# Mutating a nanobody against an unannotated Verrucomicrobiota protein

Target sequence: MFQVNFSEQSMHELNQLDTRSQMLLVEVVSSLTQDQLDHPNDELGRFQRNGKTYYRVRAGEFRIYFEQDKDGLFAHYILHKNTLSDFIFRFKLPVNEEFMAEQHDSFWKYLETIRHKEDETE

Starting nanobody: EVQLVESGGGLVQPGRSLTLSCAASGFTLEGNLPGWYRQAPGKQRELVAAINDREIYYADSVKGRFTISRDNAKNSIYLQMNSLRPEDTALYYCAAIRVGVSIRFYWGQGTQVTVSS

The predicted pose of the binder on its target:
């Protein structure tokens, strides 16, 4: 099992979820193996951004974006699948292709501007 | 050293009851998120129940039959399993999210529950 550290952003996102989702997300990412990271598929994507390798894993309705470092895994973002769909629609990208969205700098800039308070979880 | 140690599994007839126990050491369950998972042969692991200070979760397949509880003095959680069915046959794992400077996910080794006539 990997040790998983969460960024301040992803920790905030995790804390907003219900107990079931918290257990699912943490279980899925912590249970990844090196063999899985080395052999990406539809559930576990691998991509490059600014010379660094990143990953996305699916956990139910959520997507976790992370990297591997010497101490384990480091989660940057936790997104609901609808957030990715909204980005694809707004920026007129090829539909239903998470890999294509992840190649765009505008996707990452969009993520950096997402504020948790703008979520309608009130 | 963090450890989660399960006990209470066994072979039982359908309709009977069992209580599983999980004792934690190396951290406290209070303030963290412990729970129970199960995995039947050839099946995906599933979250059965979880408990923290604010809420309790149950999977739909066990709601009304299973009860999770926590004893902070013994640093333990329990799973009372009533009206057991053959489909409840699985290896049951204690698990916990420990929240601190980083998040850690811990598993026990599991205890076998077999429901068979």
């Amino acid at each position: 099992m990997f040790q998983v550290n969460f960024s301040e952003q992803s920790m905030h996102e995790l804390n907003q979820l219900d107990t079931r989702s918290q257990m699912l997300l943490v279980e899925v990412v912590s249970s990844l193996t090196q063999d899985q990271l080395d052999h990406p598929n539809d559930e576990l994507g691998r991509f490059q951004r600014n010379g660094k390798t990143y990953y996305r894993v699916r956990a139910g309705e959520f997507r976790i974006y992370f990297e591997q470092d010497k101490d384990g895994l480091f989660a940057h973002y936790i997104l609901h699948k609808n957030t990715l769909s909204d980005f694809i629609f707004r920026f007129k990208l090829p539909v239903n292709e998470e890999f294509m969205a992840e190649q765009h700098d505008s996707f990452w800039k969009y993520l950096e501007t997402i504020r948790h308070k703008e979520d309608e979880t009130e | 050293e963090v450890q989660l140690v399960e006990s209470g599994g066994g072979l039982v007839q359908p309709g009977r009851s069992l209580t599983l126990s999980c004792a934690a050491s190396g951290f406290t369950l209070e303030g963290n998120l412990p729970g129970w998972y199960r995995q039947a042969p050839g099946k995906q692991r599933e979250l059965v129940a979880a408990i923290n200070d604010r809420e309790i979760y149950y999977a739909d397949s066990v709601k009304g039959r299973f009860t999770i509880s926590r004893d902070n003095a013994k640093n333990s959680i329990y799973l009372q399993m009533n009206s057991l069915r053959p489909e409840d046959t699985a290896l049951y794992y204690c698990a916990a999210i420990r929240v601190g400077v980083s998040i850690r996910f811990y598993w026990g080794q599991g205890t076998q529950v077999t429901v068979s006539s």

The target is an unannotated protein from Verrucomicrobiota, or possibly one domain of it. The site combines a helical surface, including Met11, Thr19, Arg20, Met23, Val26 and Glu27, with a short strand from Val4 to Phe6.

At the start, the nanobody's CDR1 and CDR2 loops gather around target Thr19, its framework covers target Met23 and Glu27, and CDR3 reaches the strand. Numbering is sequential along each chain, with no antibody scheme, and residues belong to the binder unless marked as the target's.

Every structure and outcome here is computed, not measured. Each candidate is compared with the parent, the best design so far.

## L33V, Y57E and I97M

What do these mutations do to predicted binding? Decline, and a large one.

In the parent, Leu33 and Ile97 both rest on target Met23, while Tyr57 lies against target Arg20. The candidate cannot be placed reliably, so no single mutation can be blamed.

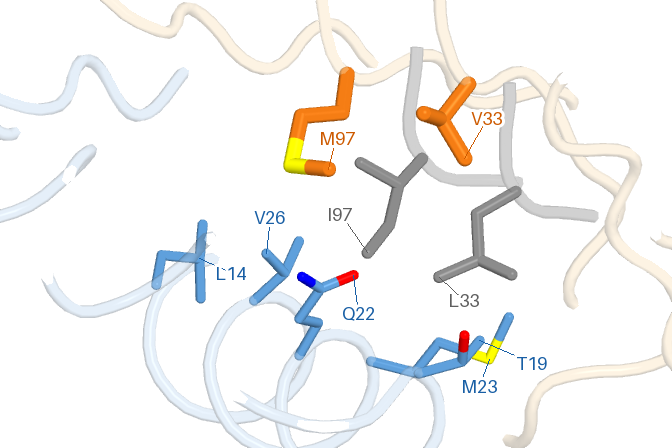
I97M and L33V, with old side chains gray, new ones orange and target residues, including Thr19, Met23 and Val26, blue. These views use one predicted model apiece and draw its polar contacts as dashes; only those that persist from model to model count as bonds in the text.

## P34A, I103V and R104T

Is this trio predicted to enhance affinity, reduce it or leave it alone? Enhance it, and the candidate becomes the parent.

In CDR3, Val103 gives up target Met11 but gains a backbone hydrogen bond with target Val4. Thr104 keeps arginine's bond to target Gln3, and Ala34 in CDR1 grazes target Met23. Pairing with the strand plausibly helps, though no mutation is tested alone.

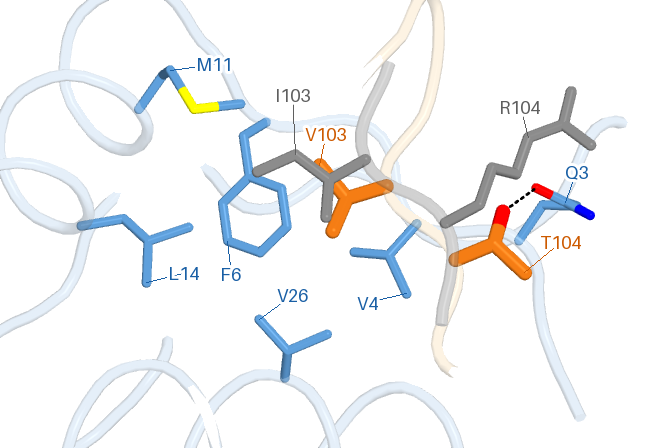
I103V and R104T beside target Gln3, Val4, Phe6 and Val26.

## E55S and V101I

Should this candidate bind more or less avidly than the parent? About equally, by prediction, so the parent stays.

Ser55 in CDR2 makes less contact than glutamate but still hydrogen-bonds to target Thr19. Position 101 only brushes target Asn5 with either side chain.

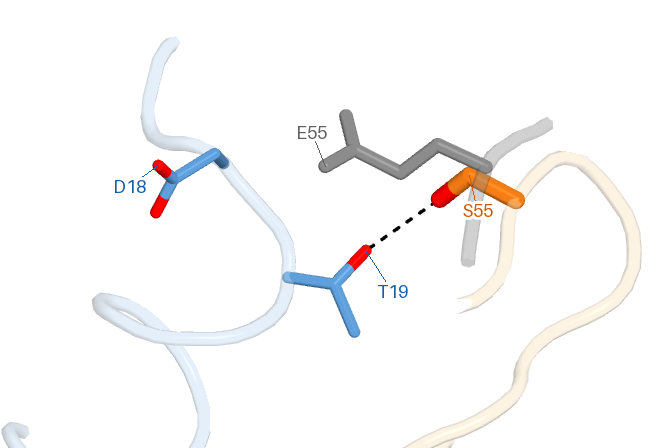
E55S beside target Asp18 and Thr19.

## G35L and I97M

What word sums up the modelled effect on binding? Decline, by a wide margin.

No dependable complex emerges. The parent's Gly35, in CDR1, sits just within reach of target Met23, which Ile97 also covers, so a leucine may crowd that spot.

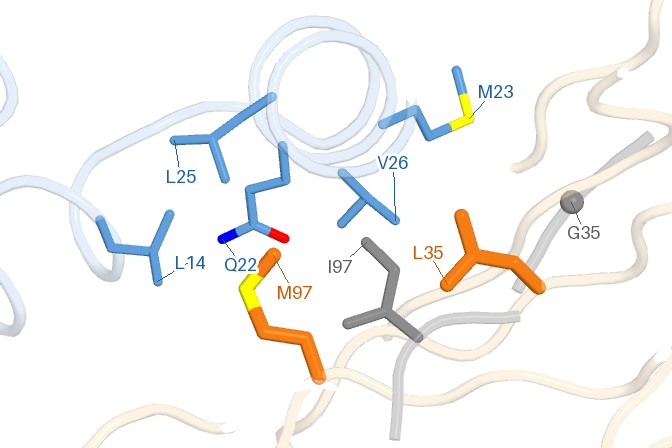
I97M and G35L near target Gln22, Met23 and Val26.

## R54Y and I97L

Does this pair rate as affinity-enhancing, affinity-reducing or neutral? Affinity-reducing, in the prediction.

Tyr54 loses arginine's light touch on target Asn15. Leu97 leaves target Met23 and Val26 and only skims target Phe6 and Met11. Moving the side chain's branch point may loosen the hydrophobic packing.

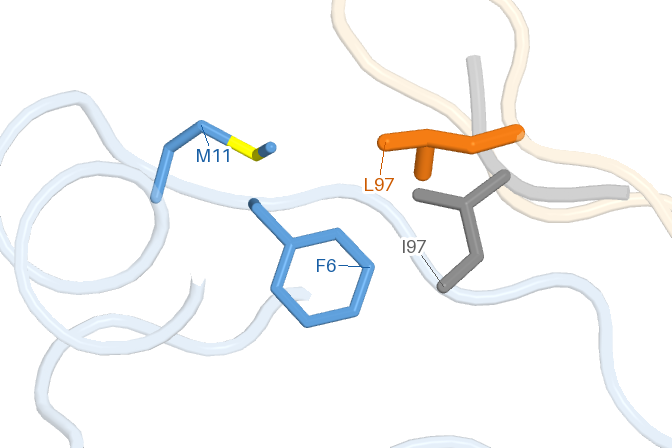
I97L near target Phe6 and Met11, with the old binder laid onto the new pose.

## L33V and T104Y

Is tighter or looser binding expected? Much the same, and the parent is kept.

Val33 reaches target Thr19, Gln22 and Met23 just as leucine does. Tyr104 preserves the hydrogen bond to target Gln3 and adds packing there, with no evident net benefit.

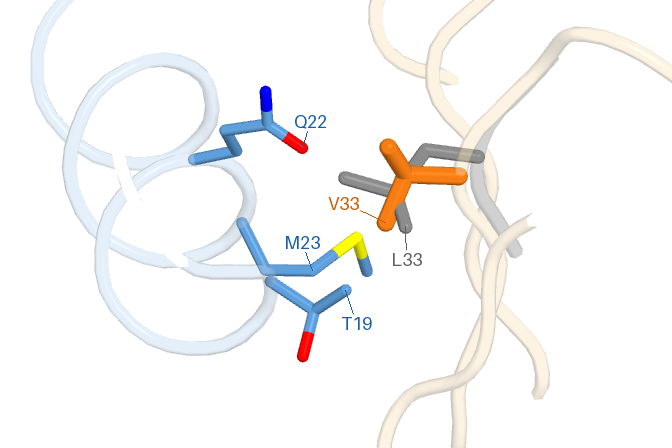
L33V against target Thr19, Gln22 and Met23.

## S102R, T104I and F105H

What is the predicted consequence for binding? A steep decline.

Positions 102 and 104 lose their hydrogen bonds to target Gln3. His105 bonds to target Ser30 but gives up phenylalanine's contacts with target Met1, Met23 and Glu27. Val103's backbone bond also goes, so CDR3 appears to lose both polar and hydrophobic support.

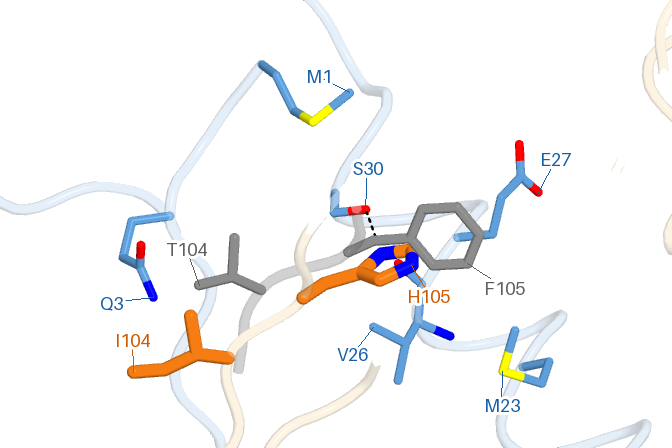
F105H and T104I among target Gln3, Met23, Val26 and Ser30.

## V103T and F105W

How should this pair's computed effect be classified? Affinity-enhancing, and both mutations carry forward.

The backbone bond at position 103 moves from target Val4 to target Phe6, and Thr103 also contacts target Met11. Trp105 takes over the bond to target Val4 while still covering target Met23 and Val26. The longer strand pairing is a likely reason for the gain, and framework Arg45 also regains a salt bridge with target Glu27.

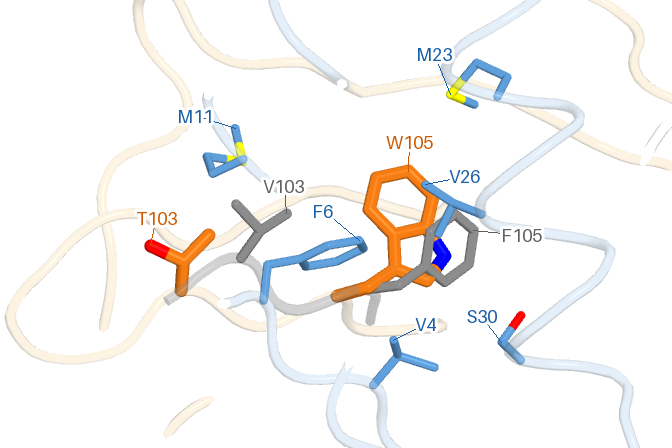
F105W and V103T near target Val4, Phe6 and Met23, with the old binder laid onto the new pose.

## N52Y and Y57D

Would this candidate hold the target more or less avidly? Far less, according to the prediction.

The parent's Asn52 hydrogen-bonds to target Thr19 and Gln22, and Tyr57 both lies along and bonds to target Arg20. The candidate has no trustworthy placement. A negative charge near that arginine may be a poor substitute for an aromatic ring.

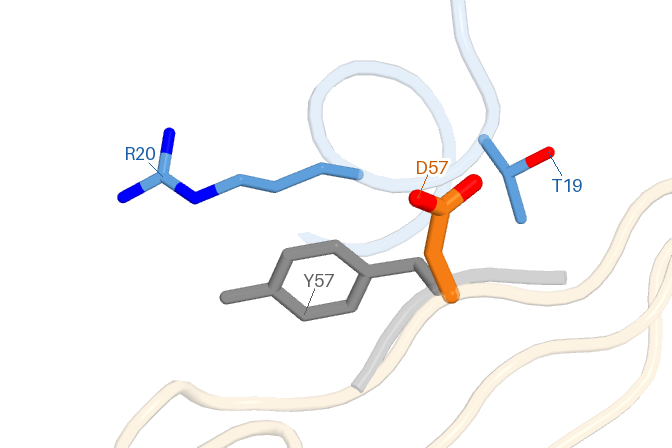
Y57D beside target Thr19 and Arg20, with the candidate laid onto the parent's pose.

## G35V, R54S and Y57L

In brief, what happens to modelled binding? It falls sharply.

The new contacts are too uncertain to read. The mutations add bulk beside target Met23, remove the arginine that bonds to the backbone of target Asn15 and Leu17, and take the ring away from target Arg20. Any of these could matter.

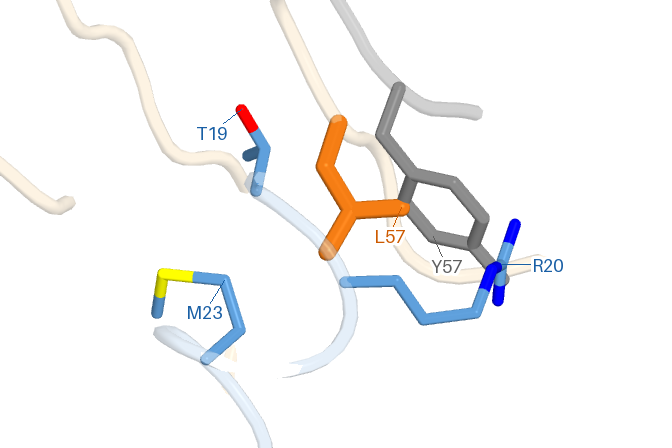
Y57L near target Thr19, Arg20 and Met23.

## L33Y, G35A and T103H

Enhancing, reducing or neutral for predicted affinity? Strongly reducing.

Tyr33 adds hydrogen bonds to target Leu14, Asn15 and Gln22, Ala35 presses on target Met23, and His103 reaches target Glu8. Meanwhile, Tyr37 loses its packing against target Met23, as does Tyr57 against target Thr19. The contacts alone do not explain so large a drop.

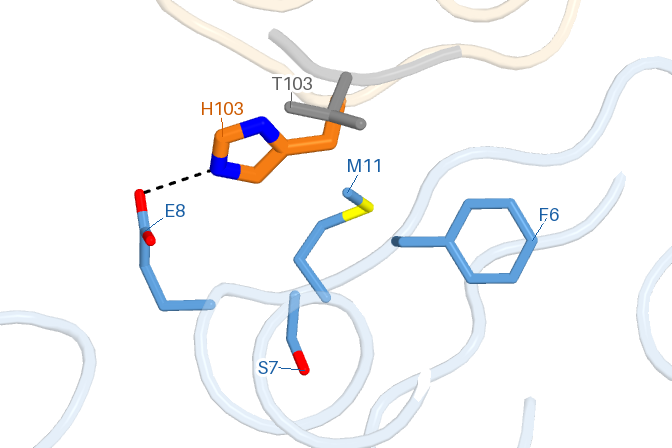
T103H beside target Phe6, Glu8 and Met11.

## E55R and I97P

Is the expected grip stronger or weaker than the parent's? About equal, so neither mutation is kept.

Arg55 trades glutamate's hydrogen bonds to target Thr19 for a glancing contact, and Pro97 lets go of target Phe6 and Met11. Those parent contacts seem dispensable, or are offset by gains such as Ser102's bond to target Asn5.

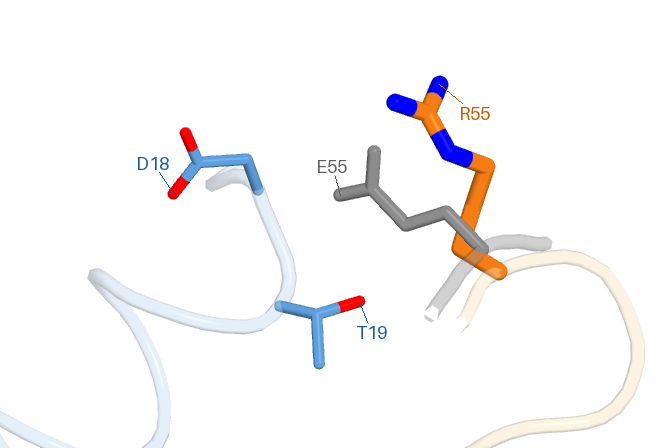
E55R beside target Asp18 and Thr19.

## G35D and T104I

Which word fits the computed change in binding? Decline, a severe one.

No convincing arrangement is found. Asp35 would put a charge beside the hydrophobic target Met23, and Ile104 lacks a hydroxyl where Thr104 hydrogen-bonds to target Asn5. Either may contribute.

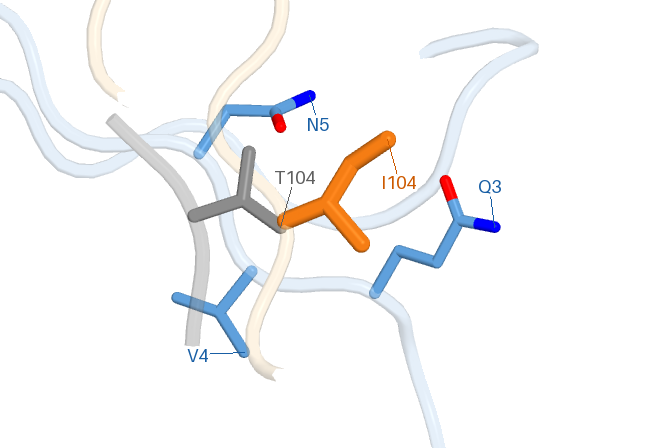
T104I along target Gln3, Val4 and Asn5.

## R54G and E55G

Does this pair raise, lower or preserve modelled affinity? It lowers it greatly.

Gly55 still bonds to target Thr19 through its backbone, but Gly54 loses arginine's bonds to target Asn15 and Leu17. Since position 55 has tolerated other residues, the missing arginine or a floppier CDR2 is the likelier cause.

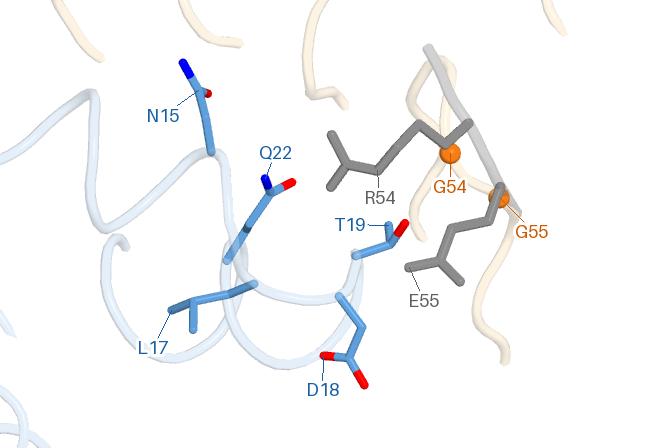
E55G and R54G near target Asn15, Leu17 and Thr19.

## L33D, G35T and E55R

More avid or less? Predicted to be much less, with no reliable binding geometry.

Asp33 replaces a leucine nestled against target Gln22 and Met23, and Thr35 adds bulk nearby. Arg55 replaces a partner of target Thr19 but is tolerated alongside I97P, so suspicion falls on the CDR1 mutations.

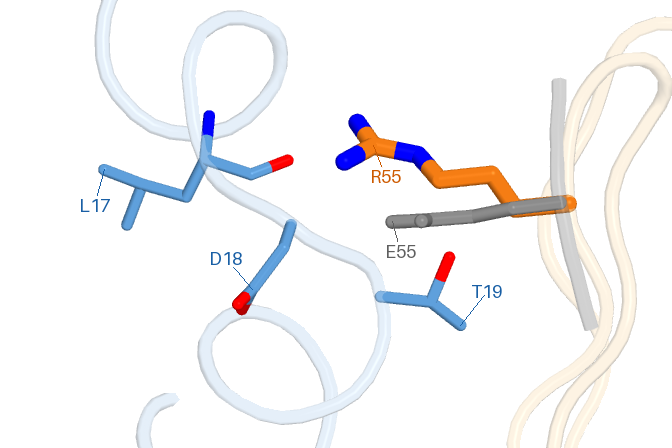
E55R near target Leu17, Asp18 and Thr19, with the candidate laid onto the parent's pose.

## A50G and Y106F

What is the predicted effect on binding? Improvement, and this becomes the parent.

Gly50 in CDR2 only skirts target Met23, where alanine made firm contact. Position 106 in CDR3 stays at the fringe of target Gln3. These small contact changes leave the gain unexplained.

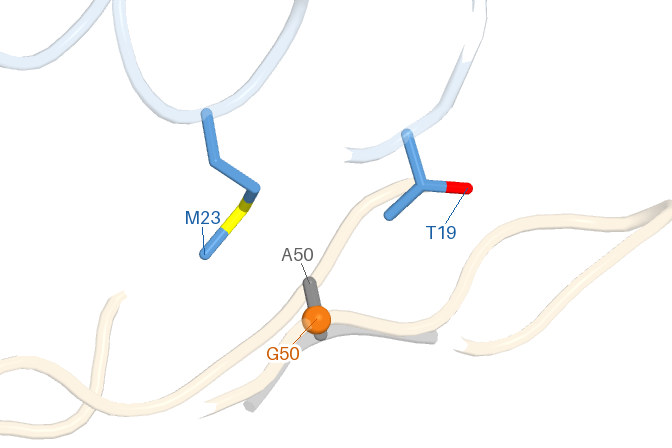
A50G near target Thr19 and Met23.

## N52K and V99F

Which class fits here: enhancing, reducing or neutral? Reducing, for computed affinity.

Lys52 swaps asparagine's hydrogen bonds to target Thr19 and Gln22 for one to target Asn15, while Arg54 loses its hold on the target backbone. Phe99 gains contact with target Met11, apparently too little to compensate.

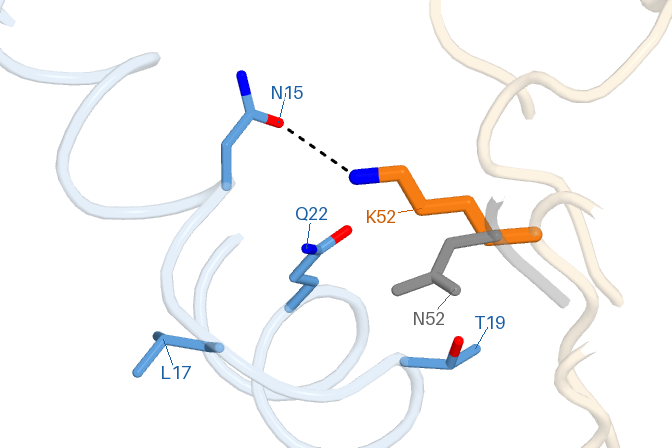
N52K among target Asn15, Leu17, Thr19 and Gln22.

## L33W, G35M and E55T

Is binding expected to be more or less avid? Far less.

In the parent, Leu33 and Gly35 border target Met23, and Glu55 bonds to target Thr19. The candidate yields no credible complex, perhaps because tryptophan and methionine overfill the space beside the helix.

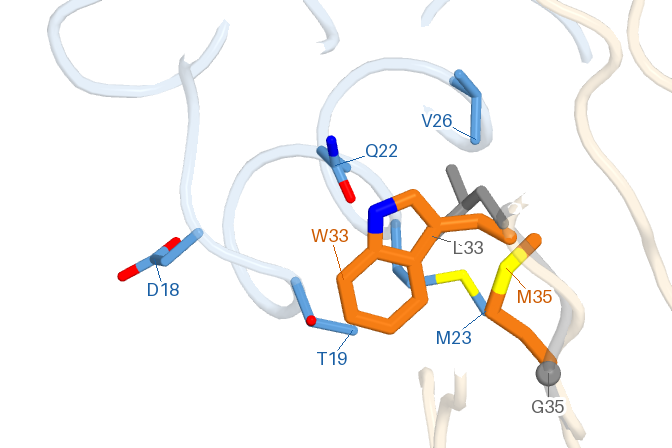
L33W and G35M near target Thr19, Gln22 and Met23, with the candidate laid onto the parent's pose.

## The resulting design

The best design carries P34A, A50G, I103T, R104T, F105W and Y106F. It is predicted to bind far better than the starting nanobody, with a confidently modelled interface.

Its sequence: EVQLVESGGGLVQPGRSLTLSCAASGFTLEGNLAGWYRQAPGKQRELVAGINDREIYYADSVKGRFTISRDNAKNSIYLQMNSLRPEDTALYYCAAIRVGVSTTWFWGQGTQVTVSS

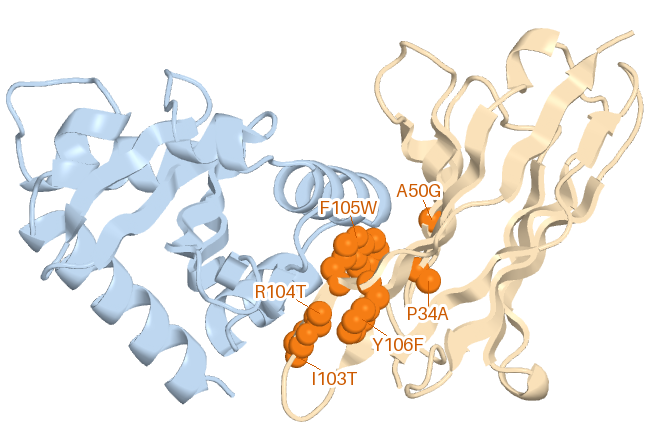
The whole final complex, with the target pale blue, the binder pale orange and side chains that differ from the start as orange spheres.

## What this target wants from a binder

The predictions favor a CDR3 that pairs with the target's strand, with Thr103 opposite target Phe6 and Trp105 opposite target Val4. A large aromatic at 105 also covers target Met23 and Val26, while a hydrogen-bonding side chain seems to suit 104.

On the helical surface, they favor hydrophobic cover for target Met23 from Leu33, Tyr37 and Leu47, with glycine at 35 and 50, and a positive Arg45 facing target Glu27. CDR2 supplies hydrogen bonds through Asn52 and Arg54, plus the ring of Tyr57 against target Arg20. Position 55 is more forgiving.

They argue against adding a side chain at 35, putting histidine at 105, or replacing Asn52, Arg54 or Tyr57. Every candidate that does so fares worse, though always with other mutations present, so each warning remains an inference.